The target is a histidine kinase from Hymenobacteraceae, possibly just one domain of it. The site is a mostly helical surface with an adjoining loop, and the binder is a nanobody. Nothing here rests on measured binding: every structure and every effect is a prediction.

Target: MNAAQSDLQQLRIKLILFKSKVRSAVYGGTPDEEFFSSSGPVSQWFRTIGAVRYSHLAEYSAMAKIFKELQTTAAHLIGLYRSGKIEEAHEGLQNIDKLSEQLTRLISALEVRLV

Starting nanobody, numbered sequentially rather than by an antibody scheme: EVQLQASGGGFVQPGGSLRLSCAASGATSSINLSGWFRQAPGKEREFVSAIVNLRGTTHYYADSVKGRFTISRDNSKNTVYLQMNSLRAEDTATYYCAWMNLSSSSNSPMYWGQGTQVTVSS

Computed backbone of the complex, before any changes:
């Protein structure tokens, strides 16, 4: 496995965790706000590995944009849950799934280009 | 540095079971994710399962293996296990263990084992 494949697999794992933590937060779990913050593992991937190695690529720019939408959506759903709009928060998980799929497709496209 | 030794693969019929092991050695004190990926010939390496120790222990599974695979860890042996039940032909792959630090500091490298072959065929 080369360095690019390793970098992108790390991001895939971090995204799986991100999705799981959003779901937990809108189903009664305690929100892991540090994980969702700028110091969290996905944000740090973009600020360190991504910025150093991939920031010149169109796929990276698209990935970073999708991740910012993902963060915004997660915060919105957690806010809905906290305000008692539980069903709305649950329905909004579809948007988390859609954004995650888009990001995963870009990760795979970038991996193919770099192999 | 962290070194990983994966074992427990083999040849099994559909519906059978295998248990994979991944023993870690070296500087493992900051490692908080241990897991498994797999790669079939001609396909990309895909996530299978992980244990994450961040503010408690959480287990993660790919949708394709939920209910059939169980991940566990023995901290005294620095070993992660994957119990694979109800195996199917589509589970045939080389299985790689991976360990990493998910902390918010700069990204640490992801450590990989050499892989162990699982073949499910009648």
């Amino acid at each position: 496995m080369n360095a690019a494949q390793s970098d992108l697999q790390q991001l895939r794992i971090k995204l799986i965790l991100f999705k799981s933590k959003v779901r937990s937060a809108v189903y009664g779990g305690t929100p892991d706000e540090e994980f969702f913050s700028s110091s969290g593992p996905v944000s740090q991937w973009f600020r360190t590995i991504g910025a150093v190695r991939y920031s010149h690529l169109a796929e990276y720019s698209a990935m970073a944009k999708i991740f910012k939408e993902l963060q915004t959506t997660a915060a919105h759903l957690i806010g809905l849950y906290r305000s008692g709009k539980i069903e709305e928060a649950h329905e909004g998980l579809q948007n988390i799934d859609k954004l995650s799929e888009q990001l995963t497709r870009l990760i795979s496209a970038l991996e193919v280009r770099l192999v | 540095e962290v070194q990983l030794q994966a074992s427990g693969g083999g040849f099994v019929q559909p519906g059978g079971s295998l248990r994979l092991s991944c023993a870690a050695s070296g500087a493992t004190s900051s490692i908080n994710l241990s897991g498994w990926f797999r790669q079939a010939p001609g396909k990309e390496r895909e996530f299978v399962s992980a244990i994450v120790n961040l503010r408690g222990t959480t287990h993660y599974y790919a949708d394709s293996v939920k209910g059939r695979f169980t991940i566990s860890r023995d901290n005294s042996k620095n070993t992660v296990y994957l119990q694979m039940n109800s195996l199917r032909a589509e589970d045939t792959a080389t299985y790689y263990c991976a360990w990493m630090n998910l902390s918010s500091s700069s990204n640490s490298p992801m450590y990989w084992g050499q892989g162990t072959q699982v073949t499910v065929s009648s």

At the outset, the nanobody's L33, F37, F47, V52, Y60, L102 and M110 covered a hydrophobic strip formed by the target's I13, I16 and L17. Each mutant was built on the best design so far, called the template.

## Mutant 1: R55N/M100Q

Think of R55N/M100Q as a predicted downgrade to binding. In the template, R55 in CDR2 formed a salt bridge with the target's E34, and M100 in CDR3 lay against the target's Q10. The mutant had no reliable pose. Losing the charge or the greasy side chain could each have mattered.

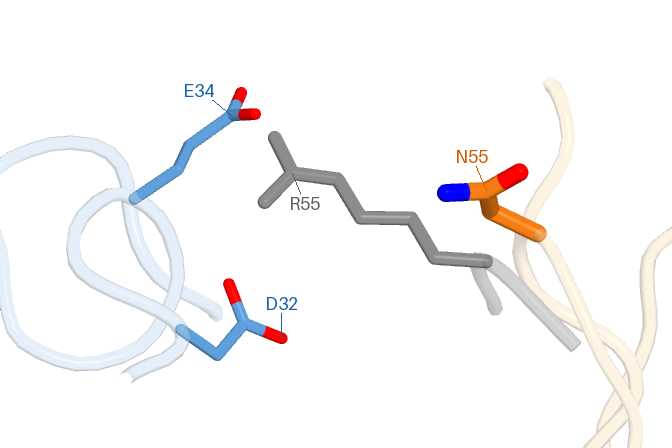
R55N overlaid on the template's pose near D32 and E34, with the old side chain gray, the new one orange and target residues blue. Throughout, dashed lines are the polar contacts of just the one model drawn; the text follows the consensus of the predictions, so the two can differ.

## Mutant 2: S104Y/N107G

There was reason to expect that S104Y/N107G made binding weaker. In CDR3, S104 had no lasting contact, and N107 only grazed the target's T48 and I49. The mutant could not be placed confidently, and such sparse contacts don't explain why.

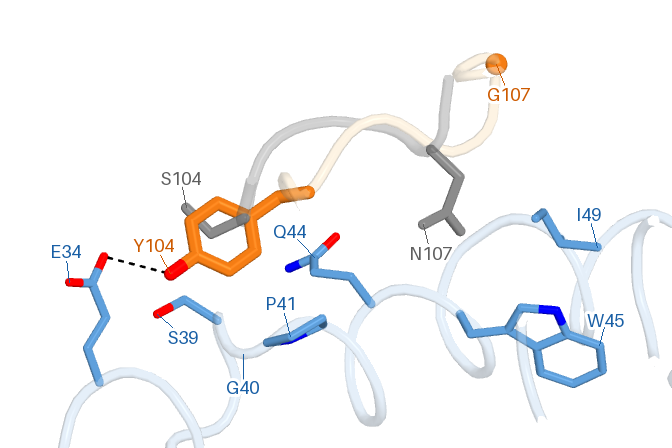
S104Y/N107G near the target's S39, P41, Q44 and I49.

## Mutant 3: R55G

Our model estimated that R55G sharply diminished binding, and it found no convincing pose. Glycine removed the side chain that had paired with the target's E34, suggesting that this salt bridge anchored CDR2. Extra backbone flexibility may have added to the cost.

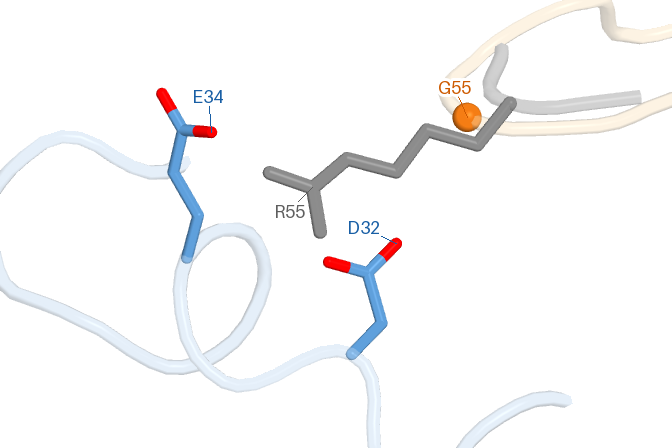
R55G overlaid on the template's pose, beside the target's D32 and E34.

## Mutant 4: S104L/S108E

The S104L/S108E mutant's predicted affinity probably sank below the template's. Neither CDR3 serine had done much, with only S108 brushing the target's Q10. Added bulk or negative charge may have been unwelcome, but with no dependable pose the cause stayed unclear.

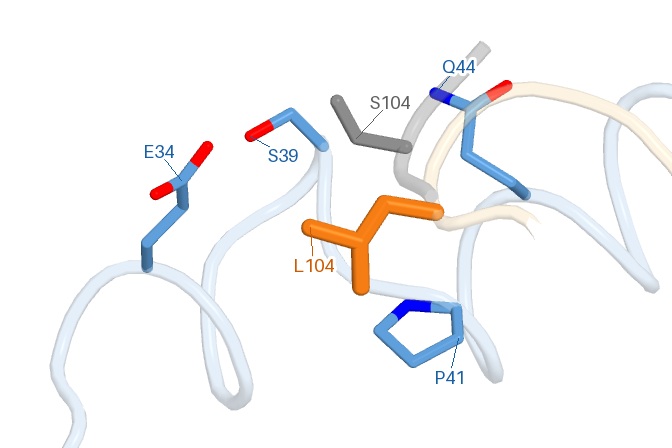
S104L near the target's S39, P41 and Q44.

## Mutant 5: R55Y

Think of R55Y as a downgrade to predicted binding, with no trustworthy pose. Tyrosine is large and can form hydrogen bonds, but it cannot make a salt bridge to the target's E34. Together with the glycine result, this suggested that the position needed positive charge as well as size.

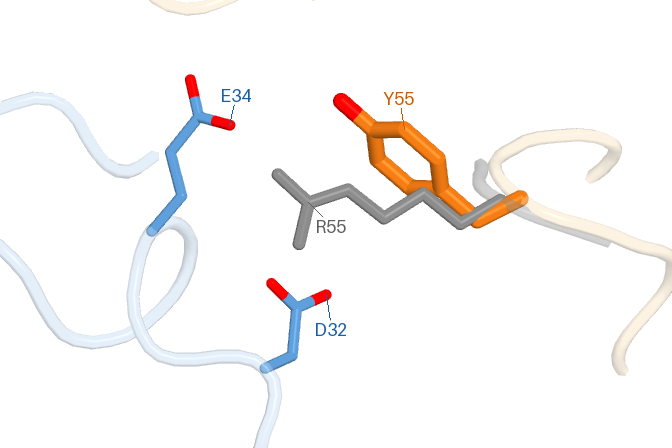
R55Y overlaid on the template's pose, next to the target's D32 and E34.

## Mutant 6: M110L

There was reason to expect weaker binding from M110L. M110 in CDR3 had nestled against the target's Q10 and I13, whereas the mutant's placement was uncertain. Leucine is also hydrophobic, so its shorter, branched shape was the likely problem.

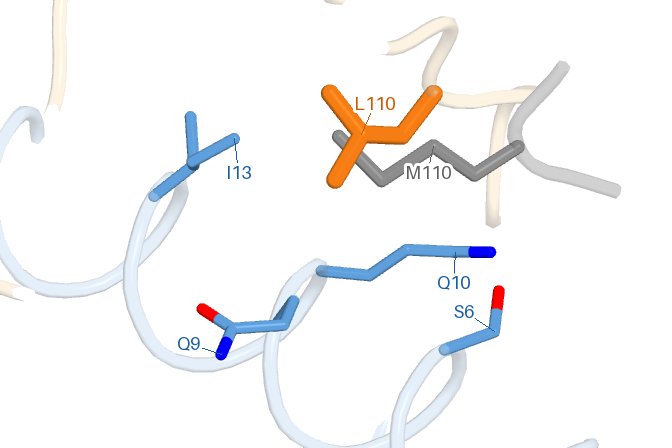
M110L among the target's S6, Q9, Q10 and I13.

## Mutant 7: N107G/P109K

Our model estimated that N107G/P109K reduced binding. N107 had only skimmed the target's T48 and I49, and P109 its Q10. No clear pose emerged. Adding a glycine while removing a proline may have loosened CDR3, though neither edit was tested alone.

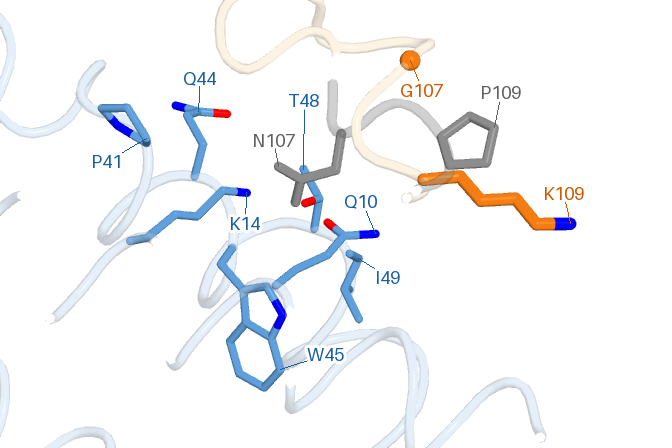
N107G/P109K overlaid on the template's pose, near the target's Q10, K14, T48 and I49.

## Mutant 8: S108P

The S108P mutant's computed affinity probably fell below the template's, and its pose was unresolved. S108's faint contact with the target's Q10 hardly accounted for that. Proline restricts the backbone and removes its amide hydrogen, either of which might have disturbed CDR3.

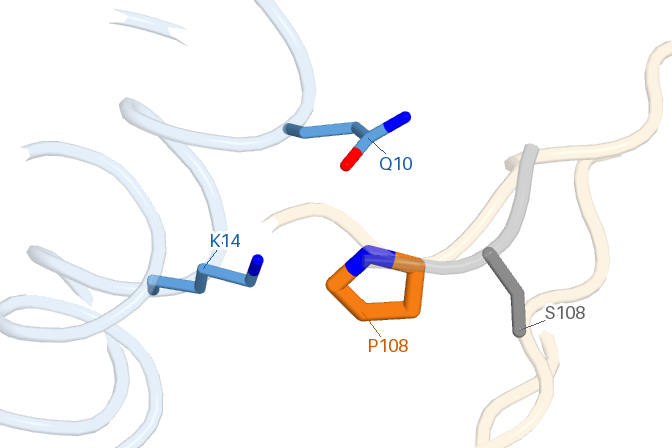
S108P overlaid on the template's pose, near the target's Q10 and K14.

## Mutant 9: R55G/M100E

Think of R55G/M100E as a major predicted downgrade to binding, leaving no credible pose. It removed R55's bridge to the target's E34 and put an acid where M100 had rested on Q10. R55G alone had already been very costly, so this said little about M100E.

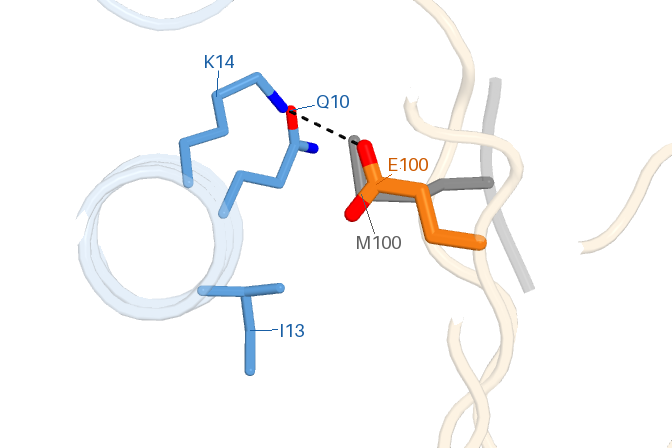
M100E beside the target's Q10, I13 and K14.

## Mutant 10: L33V/A50M

There was reason to expect that L33V/A50M made binding stronger. A50 in CDR2 had made no stable contact, but M50 reached across the target's I13, I16 and L17. In CDR1, the shorter V33 kept only a trace of L33's contact with I13. The nanobody's Y60 also picked up I16, and its L102 picked up P41.

Methionine filling space over the hydrophobic strip was the plausible cause, although the edits were not separated here. Both went into the template.

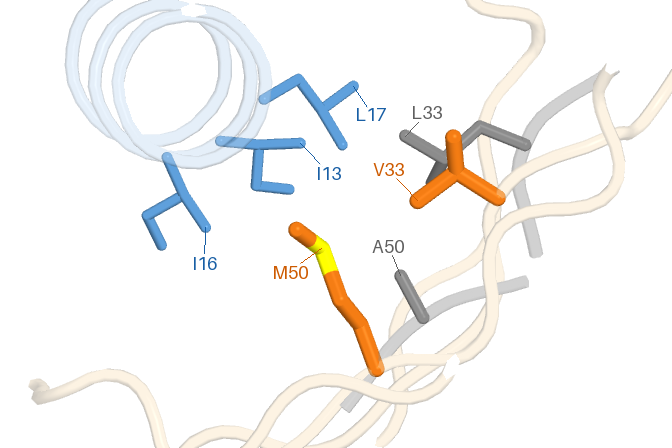
L33V/A50M against the target's I13, I16 and L17.

## Mutant 11: L54R

Our model estimated that L54R boosted binding. L54 in CDR2 had not engaged the target, whereas R54 formed salt bridges with D32 and E34 and leaned on F35. Its neighbour R55 gained packing and a salt bridge with D32.

Matching this acidic patch apparently outweighed both R54's proximity to the target's positive K21 and the loss of Y60's contact with I16 and hydrogen bond to S20. L54R joined the template.

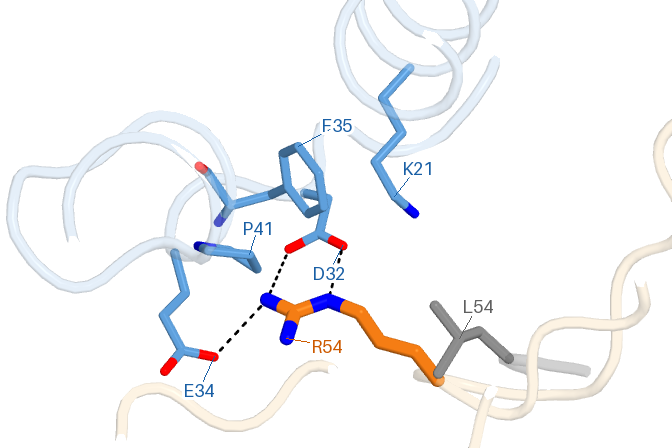
L54R among the target's K21, D32, E34 and F35.

## Mutant 12: V33L/N107M

The V33L/N107M mutant's predicted affinity probably rose above the template's. V33 had by now lost touch with the target, and restoring leucine recovered the contact with I13. M107 settled onto the target's T48 and I49, a largely nonpolar surface that asparagine had merely skimmed. The nanobody's S104 also gained a hydrogen bond to the backbone of the target's S39.

Either edit could have supplied the gain, and both were carried forward.

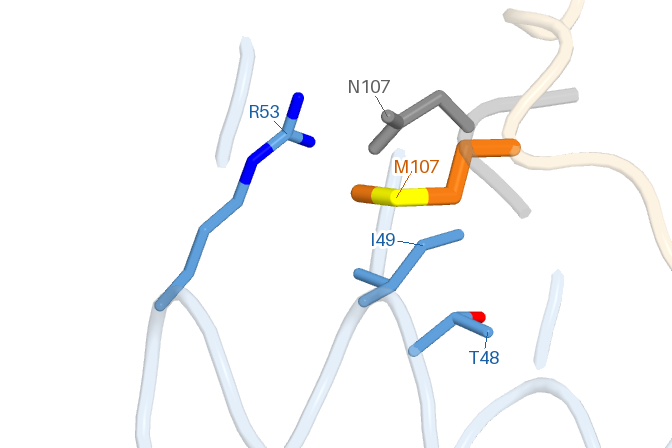
N107M beside the target's T48, I49 and R53.

## Mutant 13: M100E/M107Q

Think of M100E/M107Q as a steep downgrade to modelled binding. The methionines had lain against the target's Q10 and its T48/I49 patch, respectively, and the mutant had no reliable pose. Polar side chains are costly to bury without partners, which may explain the drop, but the blame could not be divided.

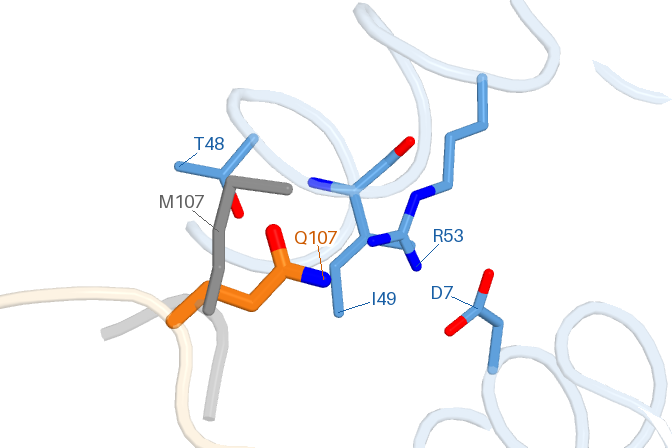
M107Q overlaid on the template's pose, near the target's T48, I49 and R53.

## Mutant 14: S105D

There was reason to expect that S105D left binding about the same. Serine and aspartate alike only brushed the target's Q44, so this CDR3 position probably remained exposed enough to tolerate a charge. The template was unchanged.

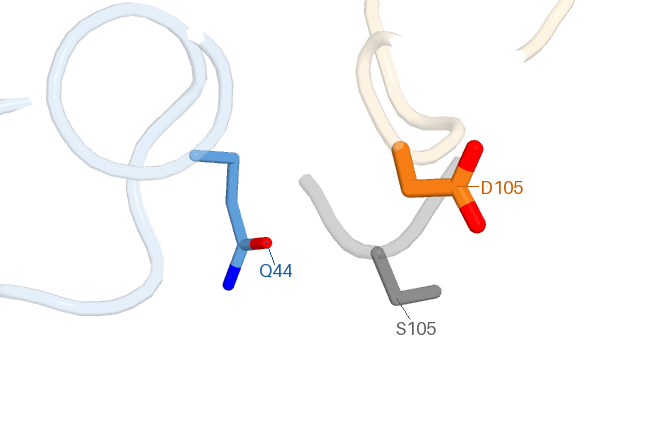
S105D next to the target's Q44.

## Mutant 15: S105A

Our model estimated that S105A made no real difference to binding. Alanine kept the same glancing contact with the target's Q44, suggesting that the serine hydroxyl contributed little. S105 stayed in the template.

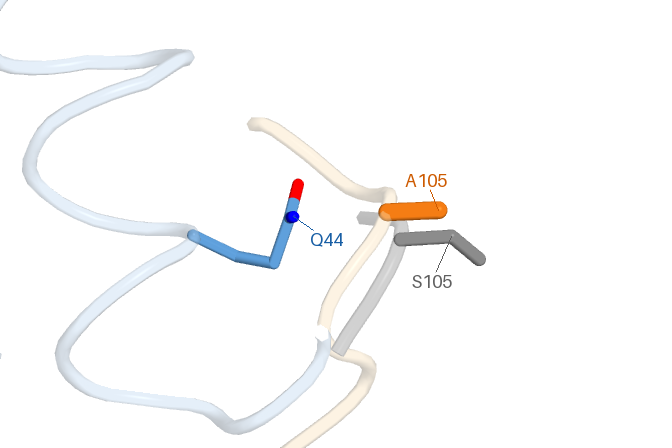
S105A next to the target's Q44.

## Mutant 16: R54P/R55Y

The R54P/R55Y mutant's predicted affinity probably sank far below the template's. R54 had engaged the target's D32, E34 and F35, while R55 paired with D32. No convincing pose remained, probably because CDR2 had lost the charges facing the acidic patch. Proline may also have distorted the loop.

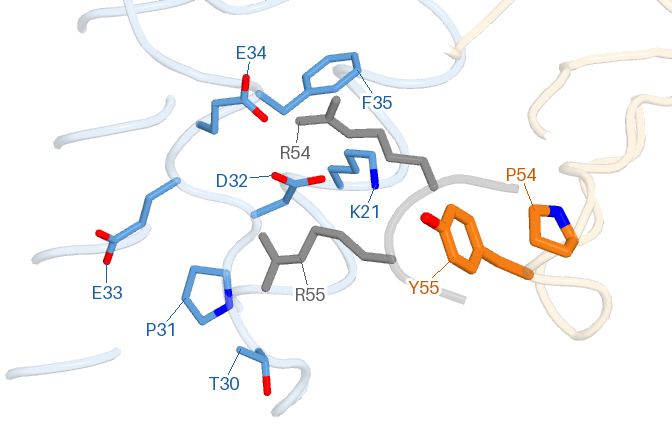
R54P/R55Y overlaid on the template's pose, near the target's K21, D32, E34 and F35.

## Mutant 17: R54L

Think of R54L as a predicted downgrade to binding. Leucine kept none of arginine's contacts with the target's D32, E34 and F35, and the nanobody's R55 stopped packing against D32. This reversal supported the earlier inference that R54's reach and charge were useful, so arginine stayed.

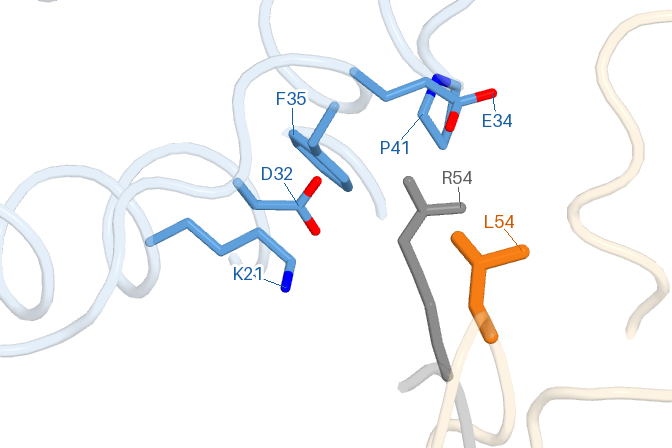
R54L near the target's K21, D32, E34 and F35.

## What the target wants

The best design was mutant 12, which differed from the start by A50M/L54R/N107M. Its predicted binding was far better than the starting nanobody's, though its modelled interface was only moderately confident.

Final nanobody: EVQLQASGGGFVQPGGSLRLSCAASGATSSINLSGWFRQAPGKEREFVSMIVNRRGTTHYYADSVKGRFTISRDNSKNTVYLQMNSLRAEDTATYYCAWMNLSSSSMSPMYWGQGTQVTVSS

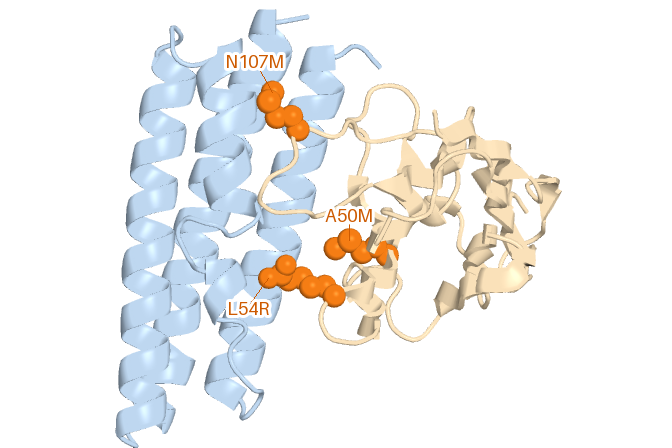
The final complex, with the target pale blue, the nanobody pale orange and side chains that differ from the start as orange spheres.

The predictions favored hydrophobic coverage of the target's I13, I16 and L17, centred on the nanobody's M50 and supported by L33, F37, F47, V52, Y60 and L102. Around the target's Q10 and I13, they preferred methionine to leucine at binder position 110. They also favored M100 against Q10 and M107 against T48 and I49, although those positions only ever changed alongside other edits.

At the target's acidic D32 and E34, the predictions favored arginine at both binder positions 54 and 55, and every mutant that removed either fared worse. They also argued against proline at 108 and, less conclusively, against polar replacements for the CDR3 methionines, bulky residues at 104 and glycine at 107. Position 105 accepted serine, alanine or aspartate about equally, making it the likeliest spot to vary without a predicted cost.